Designing a minibinder against arginine succinyltransferase

Our target was arginine succinyltransferase from Gammaproteobacteria, or possibly a single domain of it. The site lay along a set of strands and their adjoining loops, where aliphatic and aromatic side chains mingled with arginines.

Target sequence: MRAIRKSRLVEVAEGQPAQGDFPACLVANENYHHFRVVLARTDPATERLILTAAQLDALKCHAGDRVRLVRLCAEEKTA

We began with a minibinder of 68 residues: SSIMDKILEVAAKMVKEVIKNNGEPEILFVEVTPSDEIDDDGYITFTFSFHLADGSIISMDARIPADD

This is the structural model for those sequences.
Amino acid sequence: MRAIRKSRLVEVAEGQPAQGDFPACLVANENYHHFRVVLARTDPATERLILTAAQLDALKCHAGDRVRLVRLCAEEKTA
Amino acid sequence: SSIMDKILEVAAKMVKEVIKNNGEPEILFVEVTPSDEIDDDGYITFTFSFHLADGSIISMDARIPADD
């Protein structure tokens, strides 16, 4: 059993996320002294994360920046 | 695993607790701030501040081992 799920870096874009039954994920900036984390429903394997302007402002990020993406729930089940 | 992954693992647990106990209002964002110093056991205290949609803020601390 893995103890900790690994995050990955992904480029962000501004827009309206696609509607769908996506899992909840955490999205974090890369500022150790002042991490900002938001919730987003998205494909955890996405190559380009679409966030709203409000989410980008909360992260203090802009389109083209990279953020960390990880599932909220490690239990995805699976196969 | 990096300190970032440890922080996010703790954040995930706290987010689940906040959602479970609160149901609403939604979490807008979380601020995570490290303490200035590592304690005698090699842990850093991080303060997690949950900013909710109704304007309230919930804060919790967690001790996370600083990597070697």

Its first helix lay across the site, and its first strand paired with a target strand through backbone hydrogen bonds. All structures, and all verdicts on whether binding rose, fell or held, were computed rather than measured. Each mutant was compared with its parent, the best design up to that point. Residues belong to the binder unless assigned to the target.

1. We start with alanine 11 to arginine, isoleucine 27 to proline and isoleucine 44 to methionine. Ala11 had grazed target Leu26, Ile27 had rested on target Leu39, and Ile44 had brushed target Tyr32. The predicted effect on binding was strongly detrimental. Arg11 reached target Leu26 and Val37, while Pro27 lost hold of the target. Crowding a charge against nonpolar residues may have hurt, as may the lost loop contact.

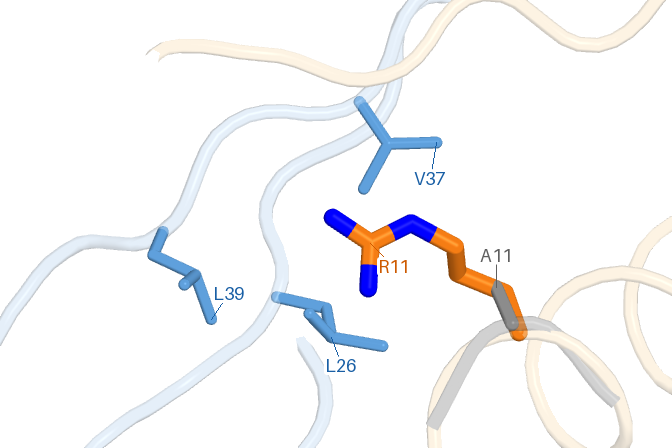
Alanine 11 to arginine near target Leu26, Val37 and Leu39, with the old side chain gray, the new one orange and target residues blue. Only one of the repeated predictions is pictured each time, with dashes for its possible hydrogen bonds; the text follows the consensus of the predictions, so the two can differ.

2. Next came serine 1 to arginine, methionine 4 to phenylalanine and glutamate 31 to serine. Ser1 had no stable partner, Met4 had touched target Phe35 and Arg68, and Glu31 had formed a hydrogen bond to target His34 and a salt bridge to target Arg36. Against the target, this mutant was predicted to perform on par with the parent. Phe4 settled against target Glu30, Tyr32 and Phe35, while Ser31 gave up both polar links, so a gain and a loss may have cancelled.

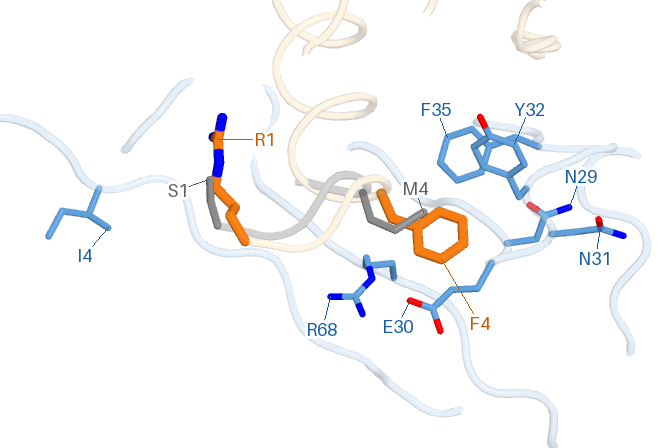
Methionine 4 to phenylalanine and serine 1 to arginine, with target Glu30, Tyr32, Phe35 and Arg68.

3. Lysine 16 to isoleucine was paired with isoleucine 19 to leucine. Lys16 had lain against target Leu72 and Cys73, hydrogen bonding to the former's backbone, whereas Ile19 had made no lasting contact. The pair was binding-neutral in the model. Ile16 retained only the packing against target Leu72, suggesting that the hydrogen bond was dispensable.

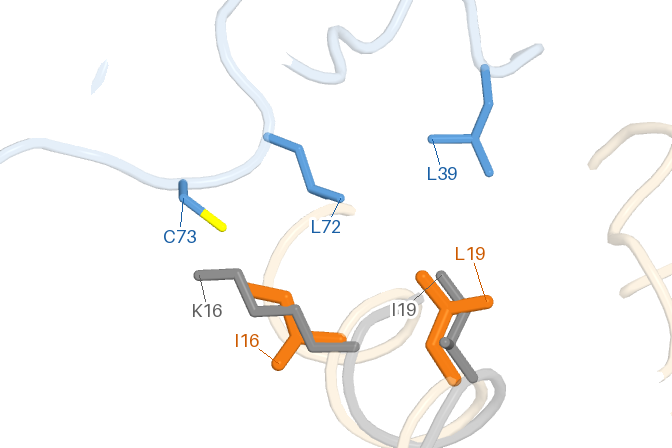
Lysine 16 to isoleucine and isoleucine 19 to leucine, with target Leu39, Leu72 and Cys73.

4. Now take methionine 4 to alanine, proline 25 to valine and valine 30 to isoleucine. Met4 had touched target Phe35 and Arg68, Pro25 had no regular partner, and Val30 had paired with target Val37. With these mutations, recognition of the target was expected to continue unaltered. Ile30 preserved the pairing, and Ala4 kept only target Arg68. Leu8 spread onto target Leu26, Ala28 and Val37, perhaps compensating.

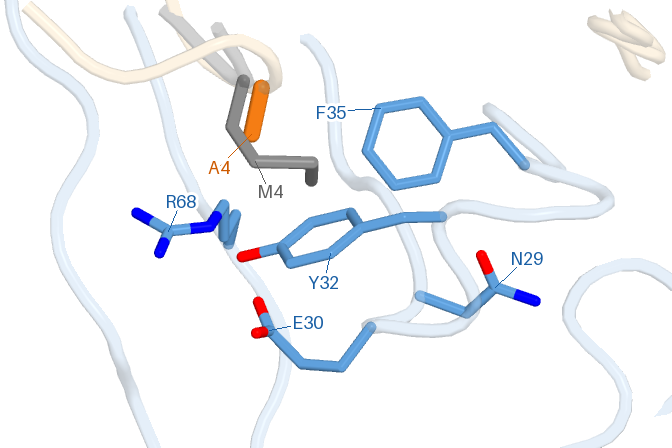
Methionine 4 to alanine, with target Tyr32, Phe35 and Arg68.

5. Phenylalanine 29 to tryptophan came with threonine 33 to leucine. Phe29 had covered target Arg36 and Ala58, and Thr33 had skimmed target His33. The computed effect on binding was neutral. Trp29 kept the same partners, Leu33 met target His34, and Glu31 lost its salt bridge. Either aromatic ring apparently suited position 29.

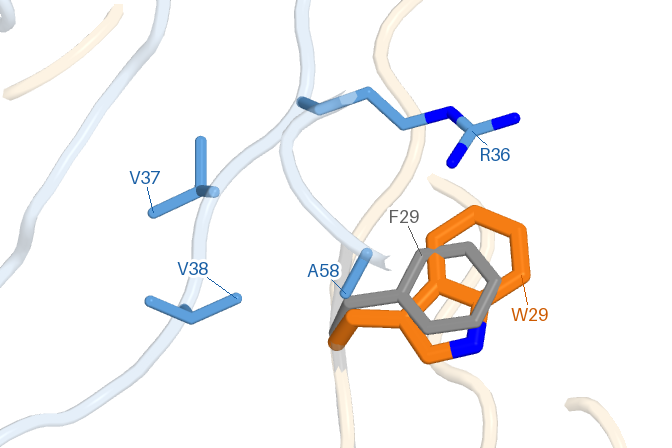
Phenylalanine 29 to tryptophan, with target Arg36 and Ala58.

6. Consider alanine 12 to histidine with proline 34 to valine. Ala12 had just reached target Leu26 and Leu72, and Pro34 had sat against target Tyr32 and His33. In the prediction, this mutant performed far worse than the parent. His12 pressed on both neighbors and hydrogen bonded to the backbone of target Arg71 and Leu72, but Val34 only grazed target Tyr32. Losing the proline's packing may have outweighed the new bonds, and Lys16 also ended up near the like charge of target Arg2.

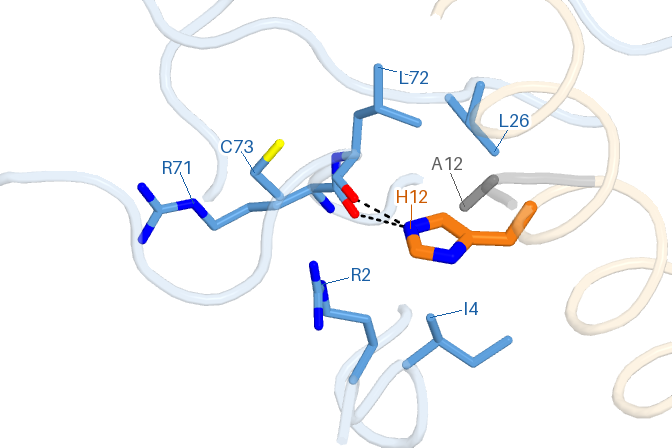
Alanine 12 to histidine, with target Leu26, Arg71 and Leu72.

7. Lysine 6 to leucine was combined with threonine 33 to isoleucine. Lys6 had not engaged the target consistently, and Thr33 had skimmed target His33. The combination was modelled as binding-neutral. Leu6 found target Ile4, and Ile33 brushed target His33 and His34, contacts probably too peripheral to matter.

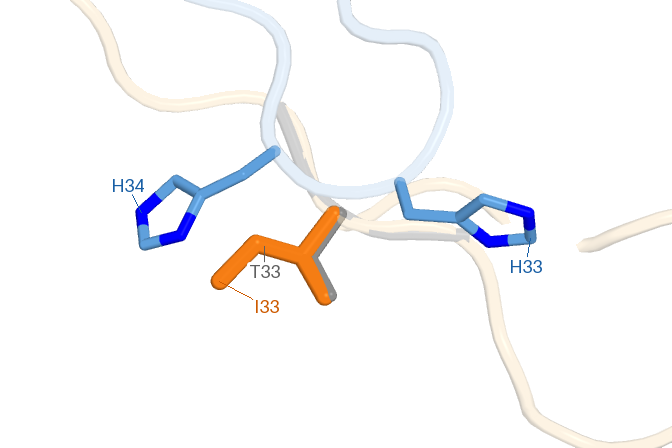
Threonine 33 to isoleucine, with target His33 and His34.

8. Then came isoleucine 27 to valine, glutamate 31 to serine and proline 34 to glutamine. Ile27 had touched target Leu39, Glu31 target His34 and Arg36, and Pro34 target Tyr32 and His33. With all three made, recognition was predicted to deteriorate sharply. Val27 held its contact, but Ser31 and Gln34 scarcely reached the target. Because Ser31 had been tolerated in mutant 2, suspicion fell again on losing the proline, though that was never tested alone.

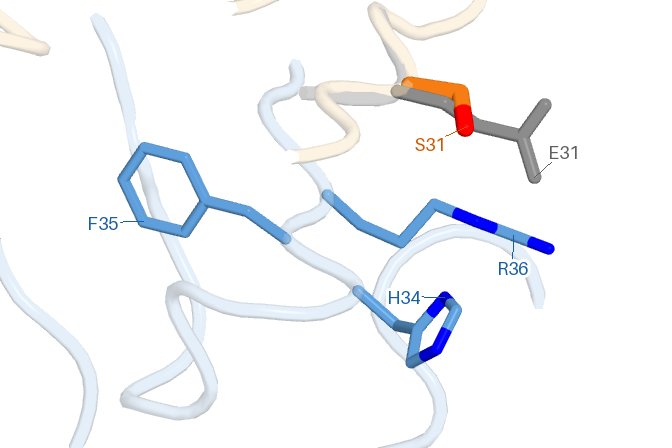
Glutamate 31 to serine, with target His34, Phe35 and Arg36.

9. This mutant carried alanine 11 to tryptophan and lysine 16 to valine. Ala11 had grazed target Leu26, and Lys16 had engaged target Leu72 and Cys73. The modelled effect on binding was severely detrimental. Trp11 lay on target Leu26 and Val37, Val30 lost its packing on the latter, and Val16 found no stable partner. As with arginine, bulk at position 11 may have disturbed the surrounding fit.

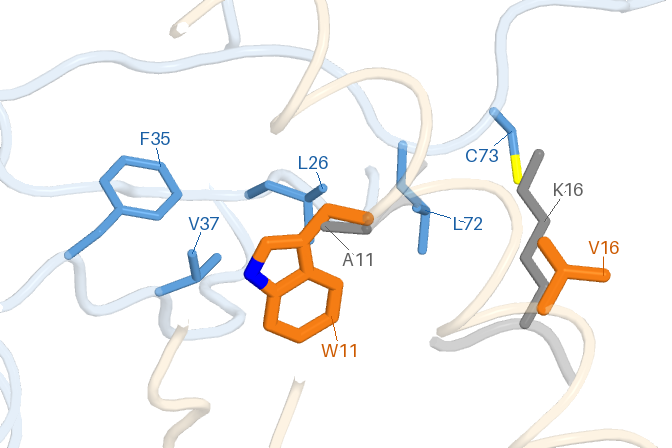
Alanine 11 to tryptophan and lysine 16 to valine, with target Leu26, Val37, Leu72 and Cys73.

10. We turn to serine 1 to alanine, leucine 8 to glutamate and alanine 12 to glycine. Ser1 had been unengaged, Leu8 had leaned on target Arg68 and Val70, and Ala12 had brushed target Leu26 and Leu72. The mutant's computed performance roughly matched the parent's. Glu8 hydrogen bonded to target Ser7, and both it and Asp5 formed salt bridges with target Arg68. Charge pairing plausibly made up for the leucine.

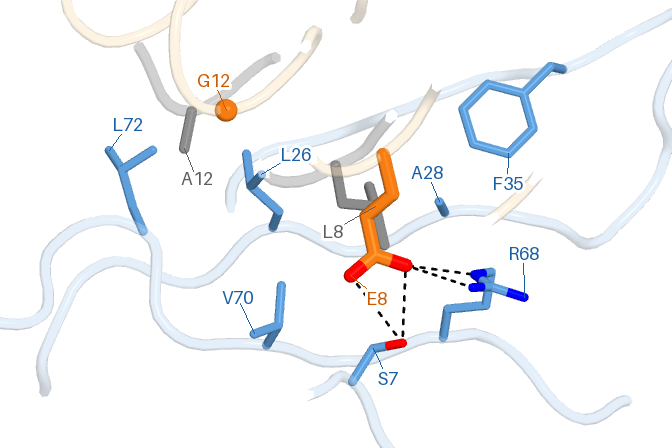
Leucine 8 to glutamate and alanine 12 to glycine, with target Ser7, Leu26, Arg68 and Val70.

11. Aspartate 5 to tyrosine accompanied valine 30 to tryptophan. Asp5 had hydrogen bonded to target Ser7, and Val30 had paired with target Val37. Together they were a large loss for predicted binding. Tyr5 traded the hydrogen bonds for packing on target Ile4 and Ser7. Trp30 kept the pairing and added target Leu26 and Val38, but Val15 and Ile27 both left target Leu39, as though the large ring had wedged the surfaces apart.

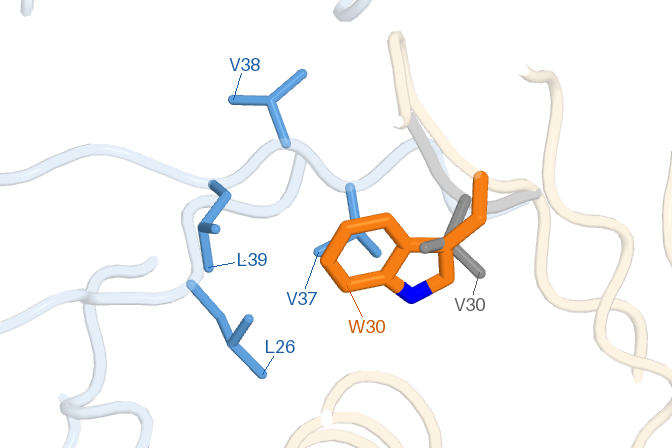
Valine 30 to tryptophan, with target Leu26, Val37, Val38 and Leu39.

12. Next were aspartate 5 to tryptophan, lysine 16 to serine and valine 32 to leucine. The old residues had hydrogen bonded to target Ser7, Leu72 and Phe35, respectively. With these mutations, recognition was expected to deteriorate. Leu32 kept its backbone bond and added target Val37, but Trp5 and Ser16 made only glancing contacts. The cost may therefore have arisen in the helix.

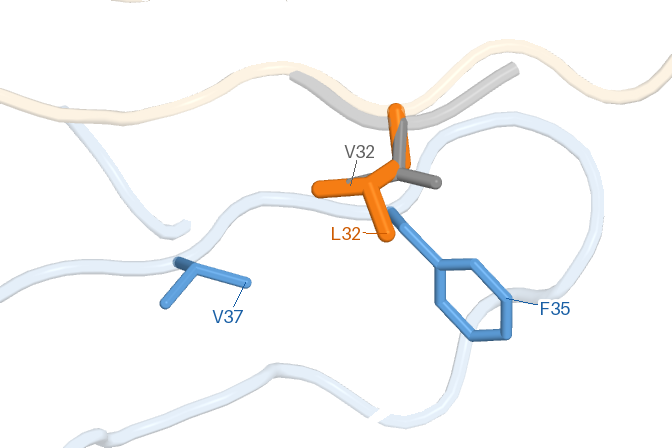
Valine 32 to leucine, with target Phe35 and Val37.

13. Methionine 4 to phenylalanine returned, now with valine 15 to lysine. Met4 had touched target Phe35 and Arg68, and Val15 target Leu39 and Leu72. The predicted effect on binding was favorable, and this mutant replaced the starting design as parent. Phe4 nestled against target Glu30, Tyr32 and Phe35, Leu8 shifted onto target Leu26, Ala28 and Val37, and Lys15 kept the valine's partners. Aromatic packing is a tempting explanation, but Phe4 had made the same contacts in mutant 2 without a net gain, so the credit belongs to the pair.

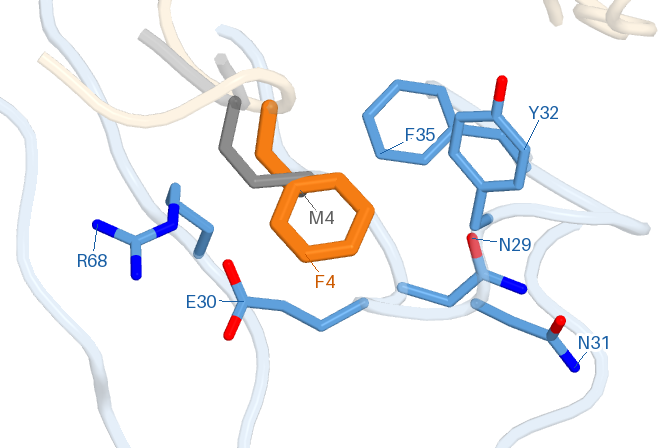
Methionine 4 to phenylalanine, with target Glu30, Tyr32, Phe35 and Arg68.

14. That parent received valine 30 to isoleucine and glutamate 31 to lysine. Here Val30 had held target Val37 only through the backbone, and Glu31 had simply rested on target Arg36. The mutant was modelled as performing about as well as the parent. Ile30 added packing on target Val37, possibly offset by repulsion between Lys31 and target Arg36.

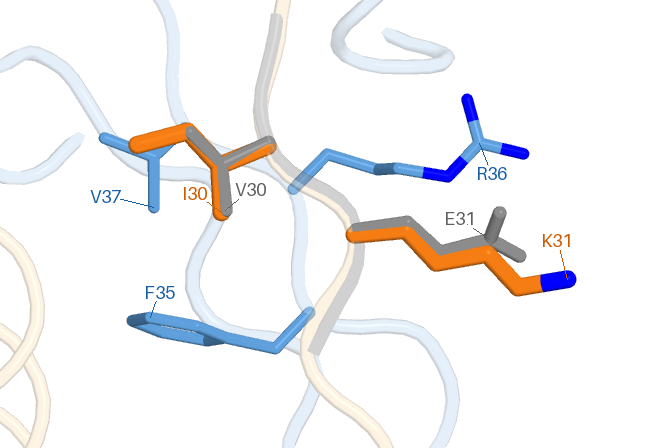
Valine 30 to isoleucine and glutamate 31 to lysine, with target Phe35, Arg36 and Val37.

15. Valine 30 to isoleucine was then joined by phenylalanine 46 to histidine and aspartate 54 to serine. Val30 had paired with target Val37, Phe46 had lain on target Tyr32, and Asp54 had no persistent contact. The trio was a gain for computed binding, and all three were carried forward. Ile30 added packing on target Val37, while His46 both touched and hydrogen bonded to target Tyr32. Elsewhere, Ile7 gained target Tyr32 and Lys16 target Glu75. A closer fit around the tyrosine may have helped, though no mutation was isolated.

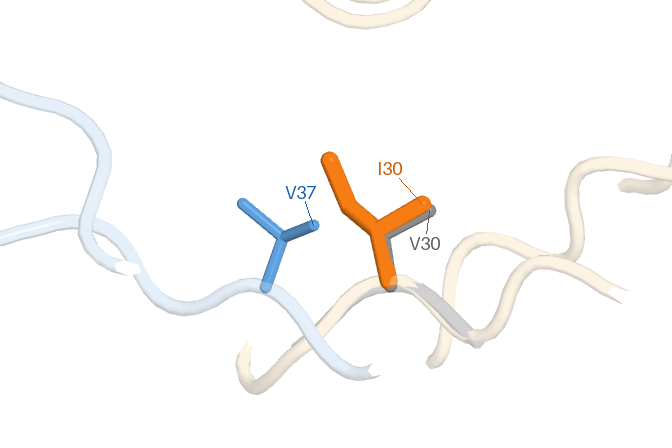
Valine 30 to isoleucine, with target Val37.

16. Glutamate 31 to lysine reappeared with isoleucine 44 to arginine. Glu31 had rested on target Arg36, and Ile44 had brushed target Tyr32. With both made, recognition was predicted to stay much the same. The new residues kept the old contacts, and Asp5 gained a salt bridge to target Arg68. Charge at position 31 seemed to matter little.

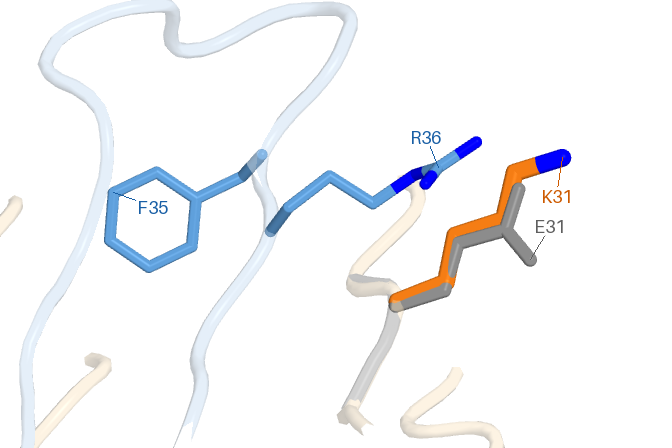
Glutamate 31 to lysine, with target Phe35 and Arg36.

17. Phenylalanine 4 to histidine came with leucine 8 to glutamine. Phe4 had touched target Glu30, Tyr32 and Phe35, and Leu8 had spanned target Leu26, Ala28, Phe35, Val37 and Arg68. The computed effect on binding was highly detrimental. His4 touched only target Phe35 and Arg68, and Gln8 only target Ala28 and Val70. The two polar side chains probably covered this largely hydrophobic patch poorly, without the salt bridge that Glu8 had offered.

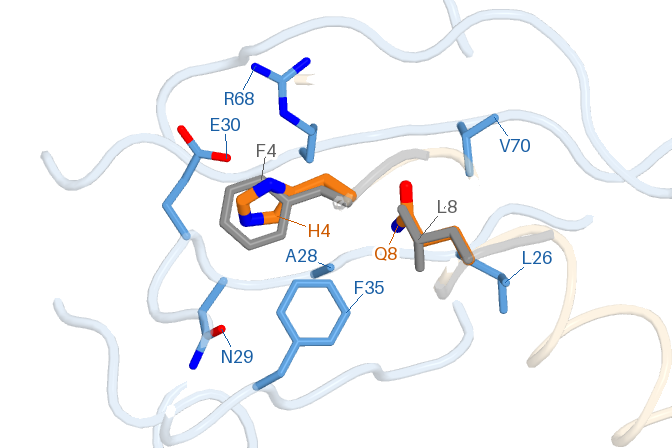
Leucine 8 to glutamine and phenylalanine 4 to histidine, with target Leu26, Ala28, Phe35, Arg68 and Val70.

The best design overall was mutant 15: SSIFDKILEVAAKMKKEVIKNNGEPEILFIEVTPSDEIDDDGYITHTFSFHLASGSIISMDARIPADD

It carried Phe4, Lys15, Ile30, His46 and Ser54. It was predicted to bind far better than the starting design, and its interface was modelled with confidence.

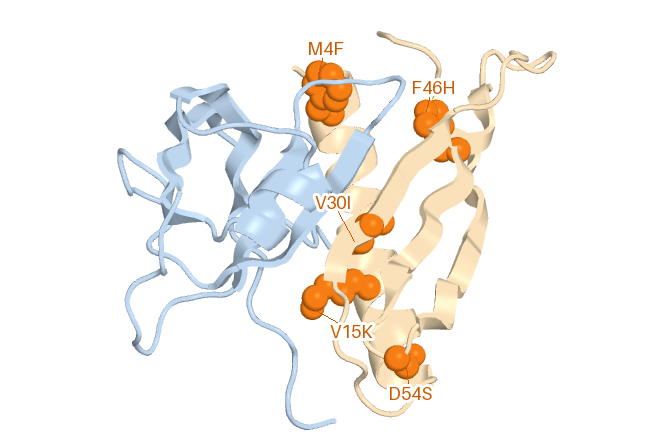
The final complex, with the target pale blue, the binder pale orange and side chains that differ from the start as orange spheres.

So what did this target want? On the binder's helix, the predictions favored phenylalanine at 4 against target Tyr32 and Phe35, and leucine at 8 over the neighboring hydrophobic patch, with lysine at 15 reaching target Leu39. On the strand, they favored medium-sized aliphatic residues at 30 and 32, paired through the backbone with target Val37 and Phe35, beside an aromatic ring at 29. Proline at 34 and a hydrogen-bonding histidine at 46 completed the fit around target Tyr32, while positions 31 and 33 were tolerant.

The warnings are less certain, because mutations always came in groups. The predictions went against designs with large side chains at 11 or 12, an aromatic residue at 5, proline at 27, tryptophan at 30, a replacement for Pro34, or polar residues at both 4 and 8.